Mutating an antibody Fv against the sll1895 GGDEF domain

The target was the GGDEF domain of sll1895, an uncharacterized Synechocystis protein. Its site comprised two helices and adjoining loops, rich in arginine.

Target sequence: SVLGLVLLGFRELQSLNDLLGHSVADEVLKIITERLSAHVRLEDLLCRWRGDTFILLIQSCRNLDEIEVFVRRLLAVLKRPFFIANNPLYLQGYAGIACYPNHGDNVEILLNRVGIALNEVKDIGSRQYCFYEE

Starting Fv: VH: QVQLVQSGAEVKKPGASVKVSCKAFGYIDTKSRTHWVRQAPGQGLEWVGWISAGGIETNYAQKFQGRVTMTRDTSISTAYMELSRLRSDDTAVYYCARNLNNEPGIDIWGQGTMVTVSS VL: DIQMTQSPSSVSASVGDRVTIACRASESVDDDLNWYQQRPGKAPQLLIYAASSLASGVPSRFSGSGSGTDFTLTINSLQPEDFATYYCQQDYAGLWTFGGGTKLEIK

Co-folded model of the target and the binder:
Amino acid sequence: SVLGLVLLGFRELQSLNDLLGHSVADEVLKIITERLSAHVRLEDLLCRWRGDTFILLIQSCRNLDEIEVFVRRLLAVLKRPFFIANNPLYLQGYAGIACYPNHGDNVEILLNRVGIALNEVKDIGSRQYCFYEE
Amino acid sequence: QVQLVQSGAEVKKPGASVKVSCKAFGYIDTKSRTHWVRQAPGQGLEWVGWISAGGIETNYAQKFQGRVTMTRDTSISTAYMELSRLRSDDTAVYYCARNLNNEPGIDIWGQGTMVTVSS
Amino acid sequence: DIQMTQSPSSVSASVGDRVTIACRASESVDDDLNWYQQRPGKAPQLLIYAASSLASGVPSRFSGSGSGTDFTLTINSLQPEDFATYYCQQDYAGLWTFGGGTKLEIK
Repeated sequence: SVLGLVLLGFRELQSLNDLLGHSVADEVLKIITERLSAHVRLEDLLCRWRGDTFILLIQSCRNLDEIEVFVRRLLAVLKRPFFIANNPLYLQGYAGIACYPNHGDNVEILLNRVGIALNEVKDIGSRQYCFYEE
Repeated sequence: QVQLVQSGAEVKKPGASVKVSCKAFGYIDTKSRTHWVRQAPGQGLEWVGWISAGGIETNYAQKFQGRVTMTRDTSISTAYMELSRLRSDDTAVYYCARNLNNEPGIDIWGQGTMVTVSS
Repeated sequence: DIQMTQSPSSVSASVGDRVTIACRASESVDDDLNWYQQRPGKAPQLLIYAASSLASGVPSRFSGSGSGTDFTLTINSLQPEDFATYYCQQDYAGLWTFGGGTKLEIK
């Protein structure tokens, strides 16, 4: 089996911090956390990572295709608006993926490579996700 | 053994409200969304909406937006669905459902609650 | 928003027959399509998730196929316990819509 390390970012969150202030941005992050948690399995791990990003560990997958399907479904869930005081907020989620053992054999390598994958998605703009590539 | 047990049948008049409960037994529910689905006599299944395990997020089918409220009491492992301004075409069996631990291949359904709306 | 159209509305068949039920979505749901079985007076039970994956405990005579907008449930070698109503259900982006159902009756 394989493990999928997924780093999730949102293109609009920095602008929200600047516009709405730190306290409101924290409430947005709590609502995002609630939605993500509602769509991951008990065995999967989800936590807030650096800044406005989230890290997810997907366990018990047979291959990279299963990890990819999981990530695509999660990104589709995030396209639905989030409501803050009854106002819709639309966020663009994007994800980098690095898998054990395919993309590294220890946590430090995988964390580095998932970050590289996330930056690649962020830079291209037309993609929602990608796996780490050499 | 994991079960969802719903409150008993209700008879209501048009214009009233009904609140159906769905209590989980056999595990601590930390992640599962609770879906509500209804079925009018002789008719198909109709999704009403869901509420997150923490009770913070709800999603309602457009048809029910404005008339349905879903809540949770995590201290007693119970989800609720309240439907207001009842009409005769709200007569149906109302089911709660979950995917155990959000596993897509393992569903759990309550036994259903018959709600009859008549004058 | 997403509409699910299911056909046929009923089927008469004999034990041992092969039956195919179709389901069409009004827009793509990728492979986020599930199939349920419901016996009279009972809650639905999941048969197939993600278009083609068997749910826990479901016999291999059930199979699902399709992606995008067109999906099929196939039951090979019908057994007496298979006479029930079948529903497709999309769950794209975590929101549900059911098809109208197909009642499978003994011939």

Numbering ran sequentially along each chain, and residues without a chain label belong to the target. Initially the heavy chain lay mainly along E34 to L42, and the light chain along R73 to R80. All structures and binding outcomes were computed, not measured. Each design was made from the template, the best sequence so far.

Design 1, heavy-chain N102->H, greatly reduced predicted binding. The CDR-H3 asparagine had hydrogen-bonded to the backbone of A38 and V40, whereas histidine rested against R41 and L42, and heavy-chain K31 lost several contacts. The ring probably could not match the small amide's fit at the helix end.

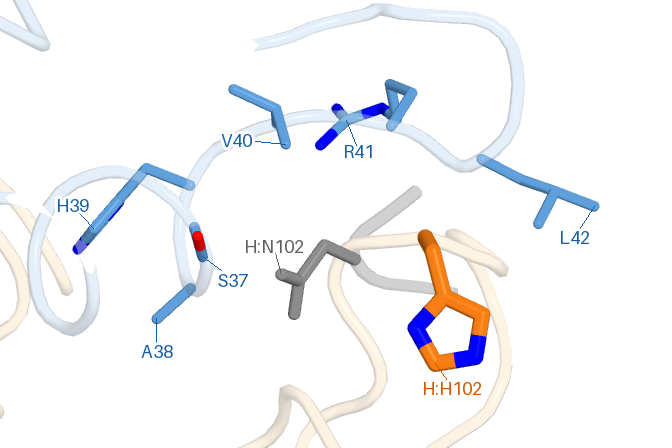
Heavy-chain N102->H beside target S37 to L42, with the old side chain gray, the new one orange and target residues blue. Dashes in these pictures mark polar contacts in a single prediction; the description keeps to bonds found in a majority of the models.

Introducing heavy-chain R33->Y in design 2 lowered predicted affinity. In CDR-H1, tyrosine traded arginine's hydrogen bond to the A38 backbone for bonds to H39 and R80, while heavy-chain W50 came off A38 and H39. The new bonds apparently did not repay those losses.

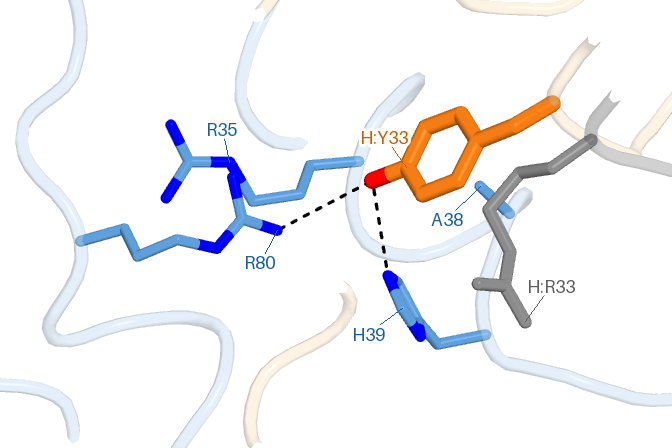
Heavy-chain R33->Y with target R35, A38, H39 and R80.

Design 3, containing heavy-chain G54->S/N102->H, was predicted to bind more loosely. Serine added a hydrogen bond to E34, but histidine only grazed the segment that asparagine had held, and the pose shifted. Given design 1, histidine was the likelier cause.

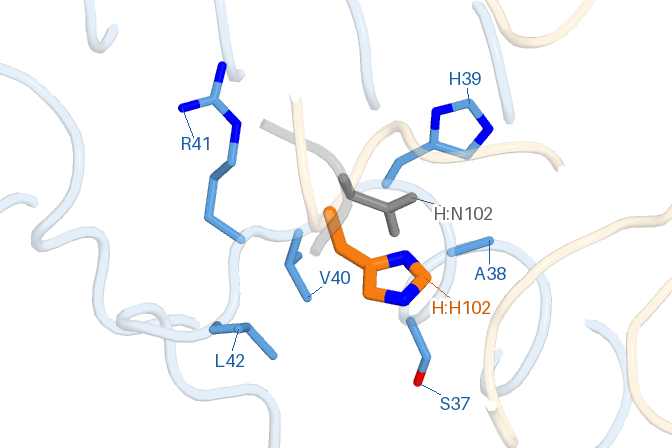
Heavy-chain N102->H with target S37 to L42.

In the modelled complex, design 4, heavy-chain K31->R/light-chain D32->F, bound more favorably than the template. Arginine kept the hydrogen bonds to the R41 and D44 backbone and lay against S37 and V40. In CDR-L1, phenylalanine gave up a salt bridge to R73 and packed along R72 and R73, which now paired with light-chain D31 and D91, respectively. Neither mutation was tested alone, and both entered the template.

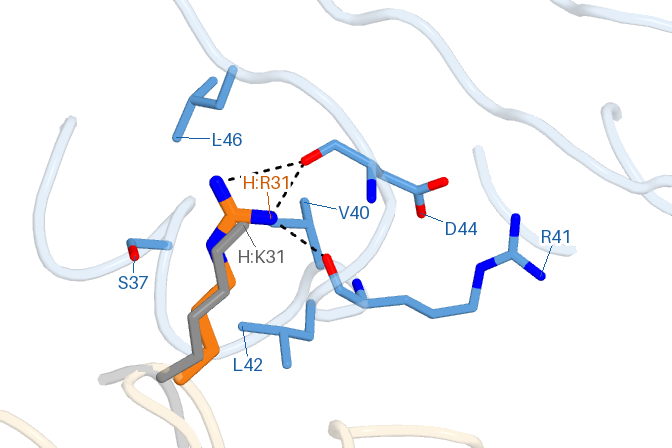
Heavy-chain K31->R with target S37, V40, R41, L42 and D44.

After light-chain G94->D, design 5 showed a gain in predicted affinity. The CDR-L3 glycine had hardly reached H39 and V77; aspartate hydrogen-bonded to H39 and formed a salt bridge with R80. A short acid seemed to suit this basic spot, even though heavy-chain R33 lost contacts. The mutation was carried forward.

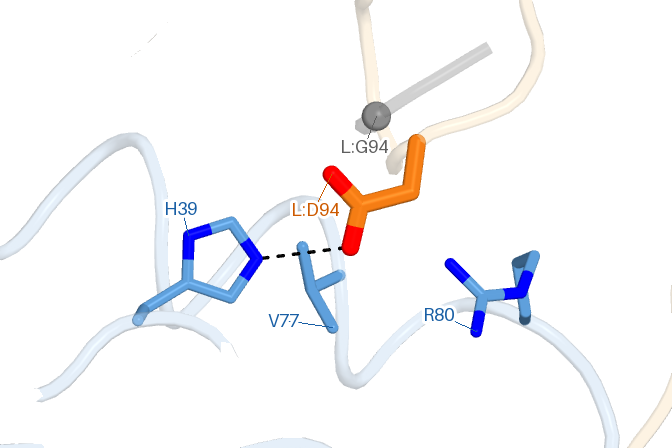
Light-chain G94->D with target H39, V77 and R80.

Design 6, light-chain D30->Q, was judged about equivalent to the template in computed binding. A salt bridge and packing against R72 gave way to a hydrogen bond, suggesting that this CDR-L1 charge was dispensable. The template stayed unchanged.

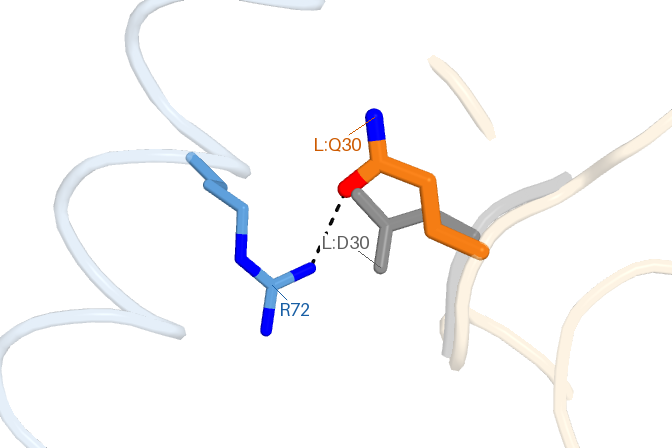
Light-chain D30->Q with target R72.

Design 7, heavy-chain G54->S/light-chain F32->D, did essentially nothing to predicted binding. Serine added a hydrogen bond to E34 as heavy-chain S52 lost its own, and aspartate recovered the R73 salt bridge at the expense of packing against R72. The mutations may have been neutral or may have cancelled, and neither was kept.

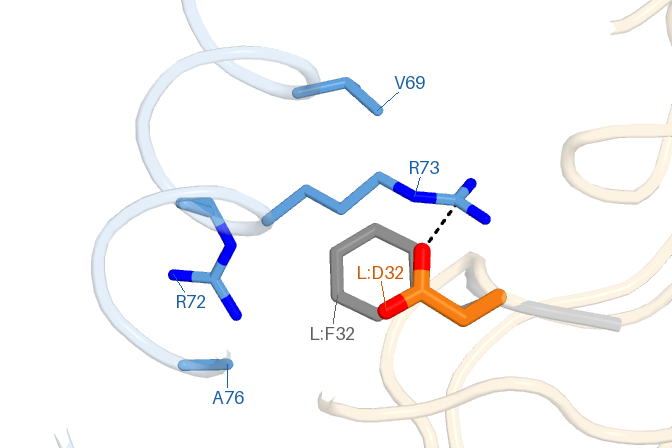
Light-chain F32->D with target V69, R72, R73 and A76.

Introducing heavy-chain N101->F/P104->W with light-chain D94->W in design 8 sharply lowered predicted affinity. The asparagine had engaged R41 to E43, the proline R73, and the aspartate H39 and R80. The variant could not be placed reliably, so no new contacts explained the result. Three large aromatics may have overcrowded the interface.

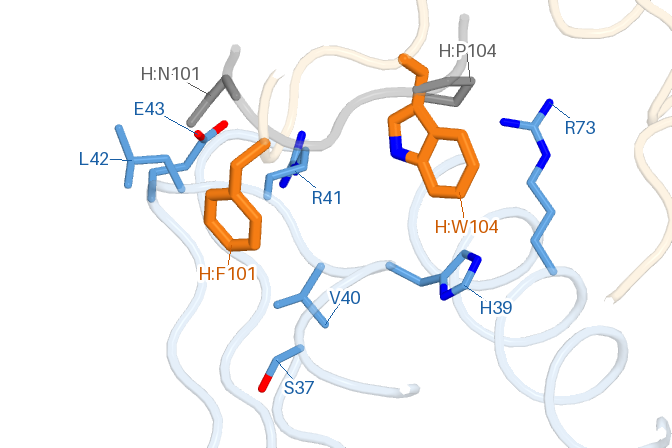
Heavy-chain N101->F/P104->W with target S37, H39 to E43, and R73.

Design 9, containing heavy-chain I56->L/P104->D, was expected to bind more loosely. Leucine covered K30, I31 and E34 as isoleucine had, and aspartate replaced proline's packing against R73 with salt bridges to R41 and R73. These favorable-looking contacts did not explain the loss. Possible costs lay elsewhere: heavy-chain R31 lost its bond to the R41 backbone, and heavy-chain E57 approached the like-charged E34.

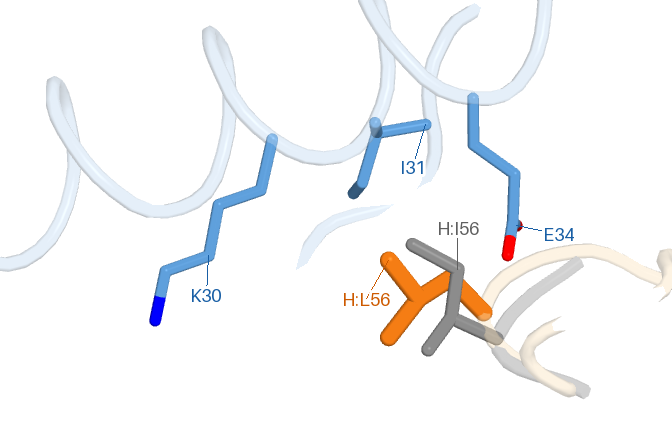
Heavy-chain I56->L with target K30, I31 and E34.

In the modelled complex, design 10, heavy-chain G54->S/N99->L with light-chain D31->L, bound more favorably. The serine side chain and the heavy-chain A53 backbone each added a hydrogen bond to E34. The light-chain leucine exchanged an R72 salt bridge for hydrophobic contact with V69, while heavy-chain position 99 made no stable target contact before or after. Credit could not be divided, and all three mutations joined the template.

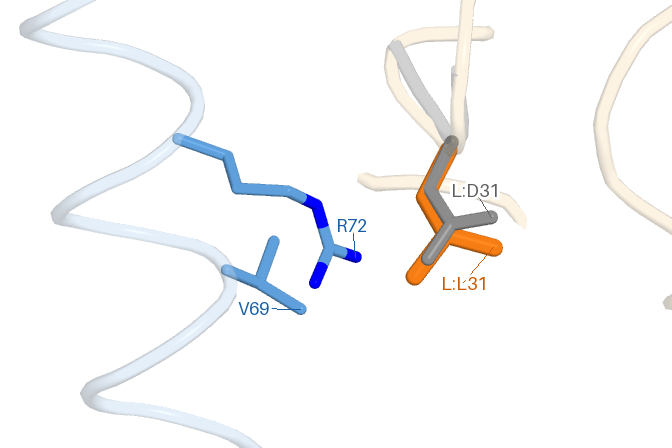
Light-chain D31->L with target V69 and R72.

After light-chain D94->Y, design 11 showed a large loss in predicted affinity. In this template the aspartate hydrogen-bonded to H39 and sat against V77. Tyrosine touched H39, R73 and V77 without that bond, and heavy-chain W50 and S52 lost their hold on R80 and E34. The ring was probably too bulky here.

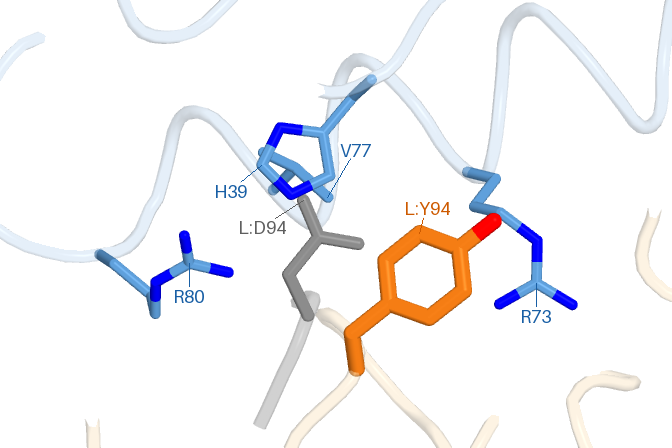
Light-chain D94->Y with target H39, R73, V77 and R80.

Design 12, heavy-chain R31->E/S54->K, was judged about equivalent in computed binding and was not kept. Glutamate lay against S37 without arginine's bonds to the V40 and R41 backbone. Lysine lost serine's side-chain bond to E34 but kept the backbone bond and packed against that residue. Both positions appeared tolerant, although compensation remained possible.

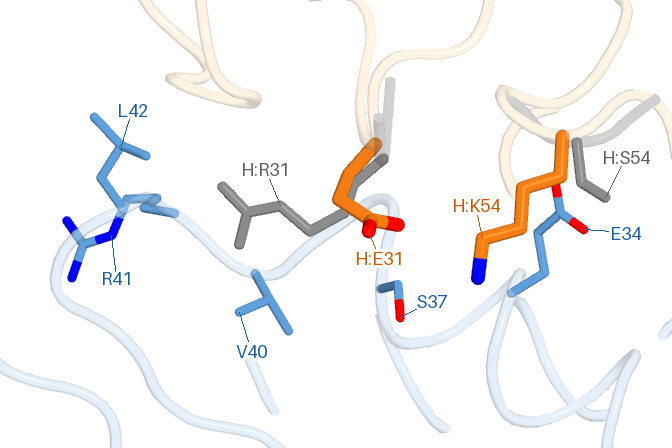
Heavy-chain R31->E/S54->K with target E34, S37, V40, R41 and L42.

Design 13, heavy-chain E103->R/light-chain D94->G, reduced predicted binding. Arginine turned an unfavorable approach to E43 into a salt bridge, but placed its positive charge beside R41, exchanging one repulsion for another. Glycine gave up the H39 hydrogen bond and most contact with V77. Either mutation could have contributed.

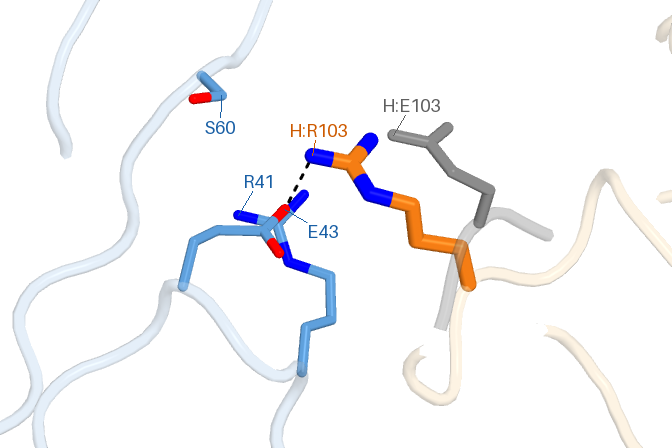
Heavy-chain E103->R with target R41, E43 and S60, the old binder overlaid on the new pose.

Introducing light-chain F32->L in design 14 left predicted affinity about level. Phenylalanine had spanned V69, R72 and R73, whereas leucine reached only R73, and light-chain S53 gained a hydrogen bond to R62. The ring seemed inessential, but it remained in the template.

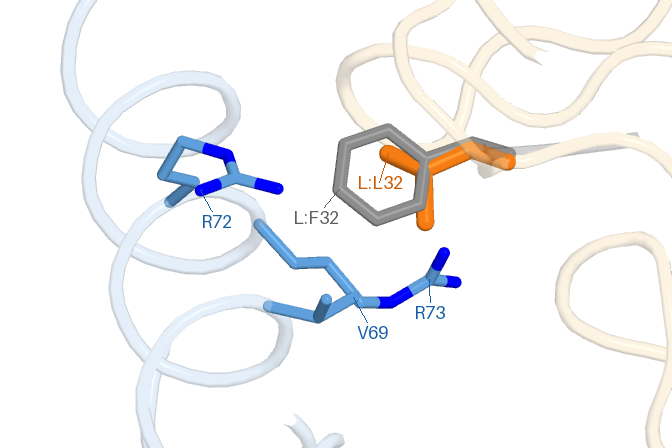
Light-chain F32->L with target V69, R72 and R73.

Design 15, containing heavy-chain E57->Y, was predicted to bind more loosely. The CDR-H2 glutamate had formed salt bridges with both R35 and R80, linking the two sides of the site. Tyrosine only leaned on E34, so the missing charge pairs were the likely cost.

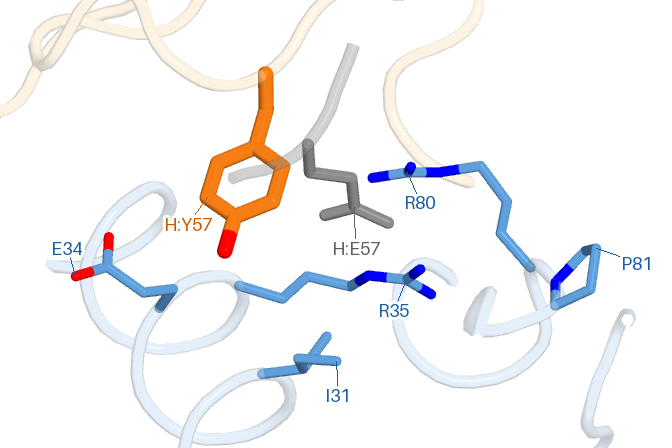
Heavy-chain E57->Y with target I31, E34, R35, R80 and P81.

In the modelled complex, design 16, heavy-chain N102->M with light-chain D30->W/S53->W, bound about as favorably as the template. Methionine replaced hydrogen bonds to the target backbone with packing along S37 to R41. Light-chain W30 covered E68, V69 and R72 in place of a salt bridge, and light-chain W53 spread over R62, D65, E66 and V69, where serine had only brushed R62. The added surface may merely have offset the lost polar contacts, and nothing was carried forward.

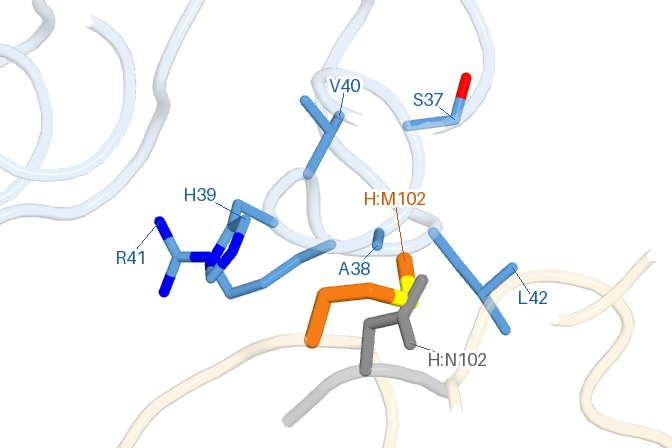
Heavy-chain N102->M with target S37 to L42.

After heavy-chain E103->L/light-chain F32->D, design 17 showed rough parity in predicted affinity. Leucine removed the charge near E43 and contacted L42 instead of R41. Aspartate traded the ring's broad packing for an R73 salt bridge, again without a net change, as in design 7. The template was retained.

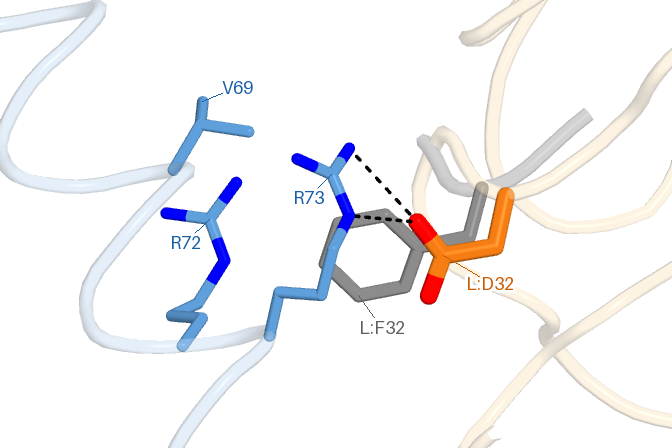
Light-chain F32->D with target V69, R72 and R73.

Design 18, light-chain D94->G, was judged worse in computed binding. The H39 hydrogen bond disappeared, contact with V77 faded, and heavy-chain W50 left R80. This lone reversion supported design 5 and suggested that glycine could account for the loss in design 13.

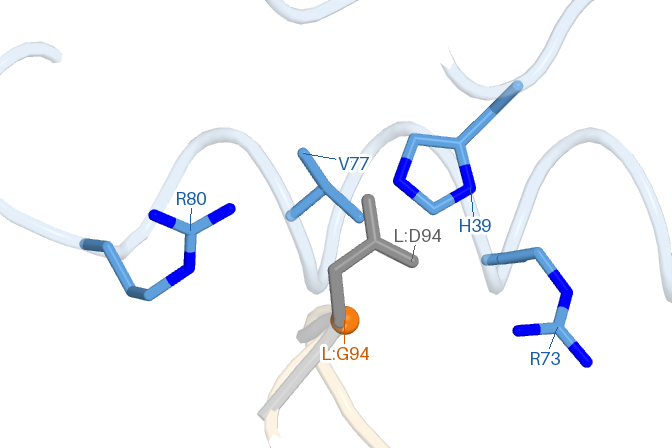
Light-chain D94->G with target H39, R73, V77 and R80.

Design 19, heavy-chain S54->N with light-chain A93->L/D94->K, greatly reduced predicted binding. The serine had bonded to E34, the alanine had fitted against A76 and R80, and the aspartate had held H39. No trustworthy pose emerged to explain the loss. Lysine near the target's arginines was a plausible culprit, but it was not tested alone.

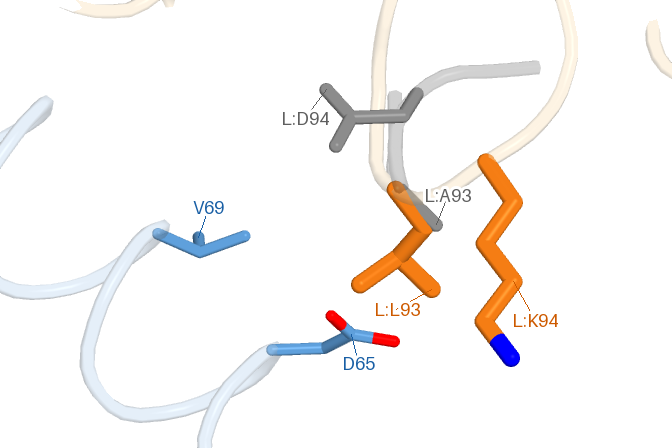
Light-chain A93->L/D94->K with target D65 and V69, the old binder overlaid on the new pose.

The best overall was design 10, carrying heavy-chain K31->R/G54->S/N99->L and light-chain D31->L/D32->F/G94->D. Its predicted binding was far better than that of the starting Fv, and its interface was modelled with confidence.

Final Fv: VH: QVQLVQSGAEVKKPGASVKVSCKAFGYIDTRSRTHWVRQAPGQGLEWVGWISASGIETNYAQKFQGRVTMTRDTSISTAYMELSRLRSDDTAVYYCARLLNNEPGIDIWGQGTMVTVSS VL: DIQMTQSPSSVSASVGDRVTIACRASESVDLFLNWYQQRPGKAPQLLIYAASSLASGVPSRFSGSGSGTDFTLTINSLQPEDFATYYCQQDYADLWTFGGGTKLEIK

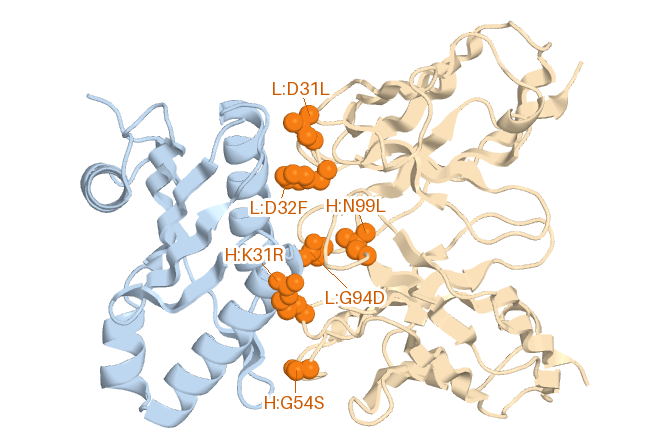
The whole final complex, with the target pale blue, the binder pale orange and side chains that differ from the start as orange spheres.

Overall, the predictions favored well-placed polar side chains against this target. The clearest preference was for a short acid at light-chain 94, beside H39 and V77, where glycine was worse and tyrosine far worse. They also favored glutamate at heavy-chain 57 between R35 and R80, a small amide at heavy-chain 102 bonding to the backbone of S37, A38 and V40, and arginine over tyrosine at heavy-chain 33.

Around those positions, the best design surrounded E34 with hydrogen bonds from heavy-chain 52 to 54 and covered V69 with hydrophobic residues at light-chain 31 and 32. The mutations there improved predicted binding only as parts of combinations, and light-chain 30 and 32 tolerated substitution. The predictions argued against histidine at heavy-chain 102, trading either key acid for a ring, and crowding CDR-H3 and CDR-L3 with aromatics. Extra packing or salt bridges did not reliably raise predicted affinity when existing polar contacts were lost along the way.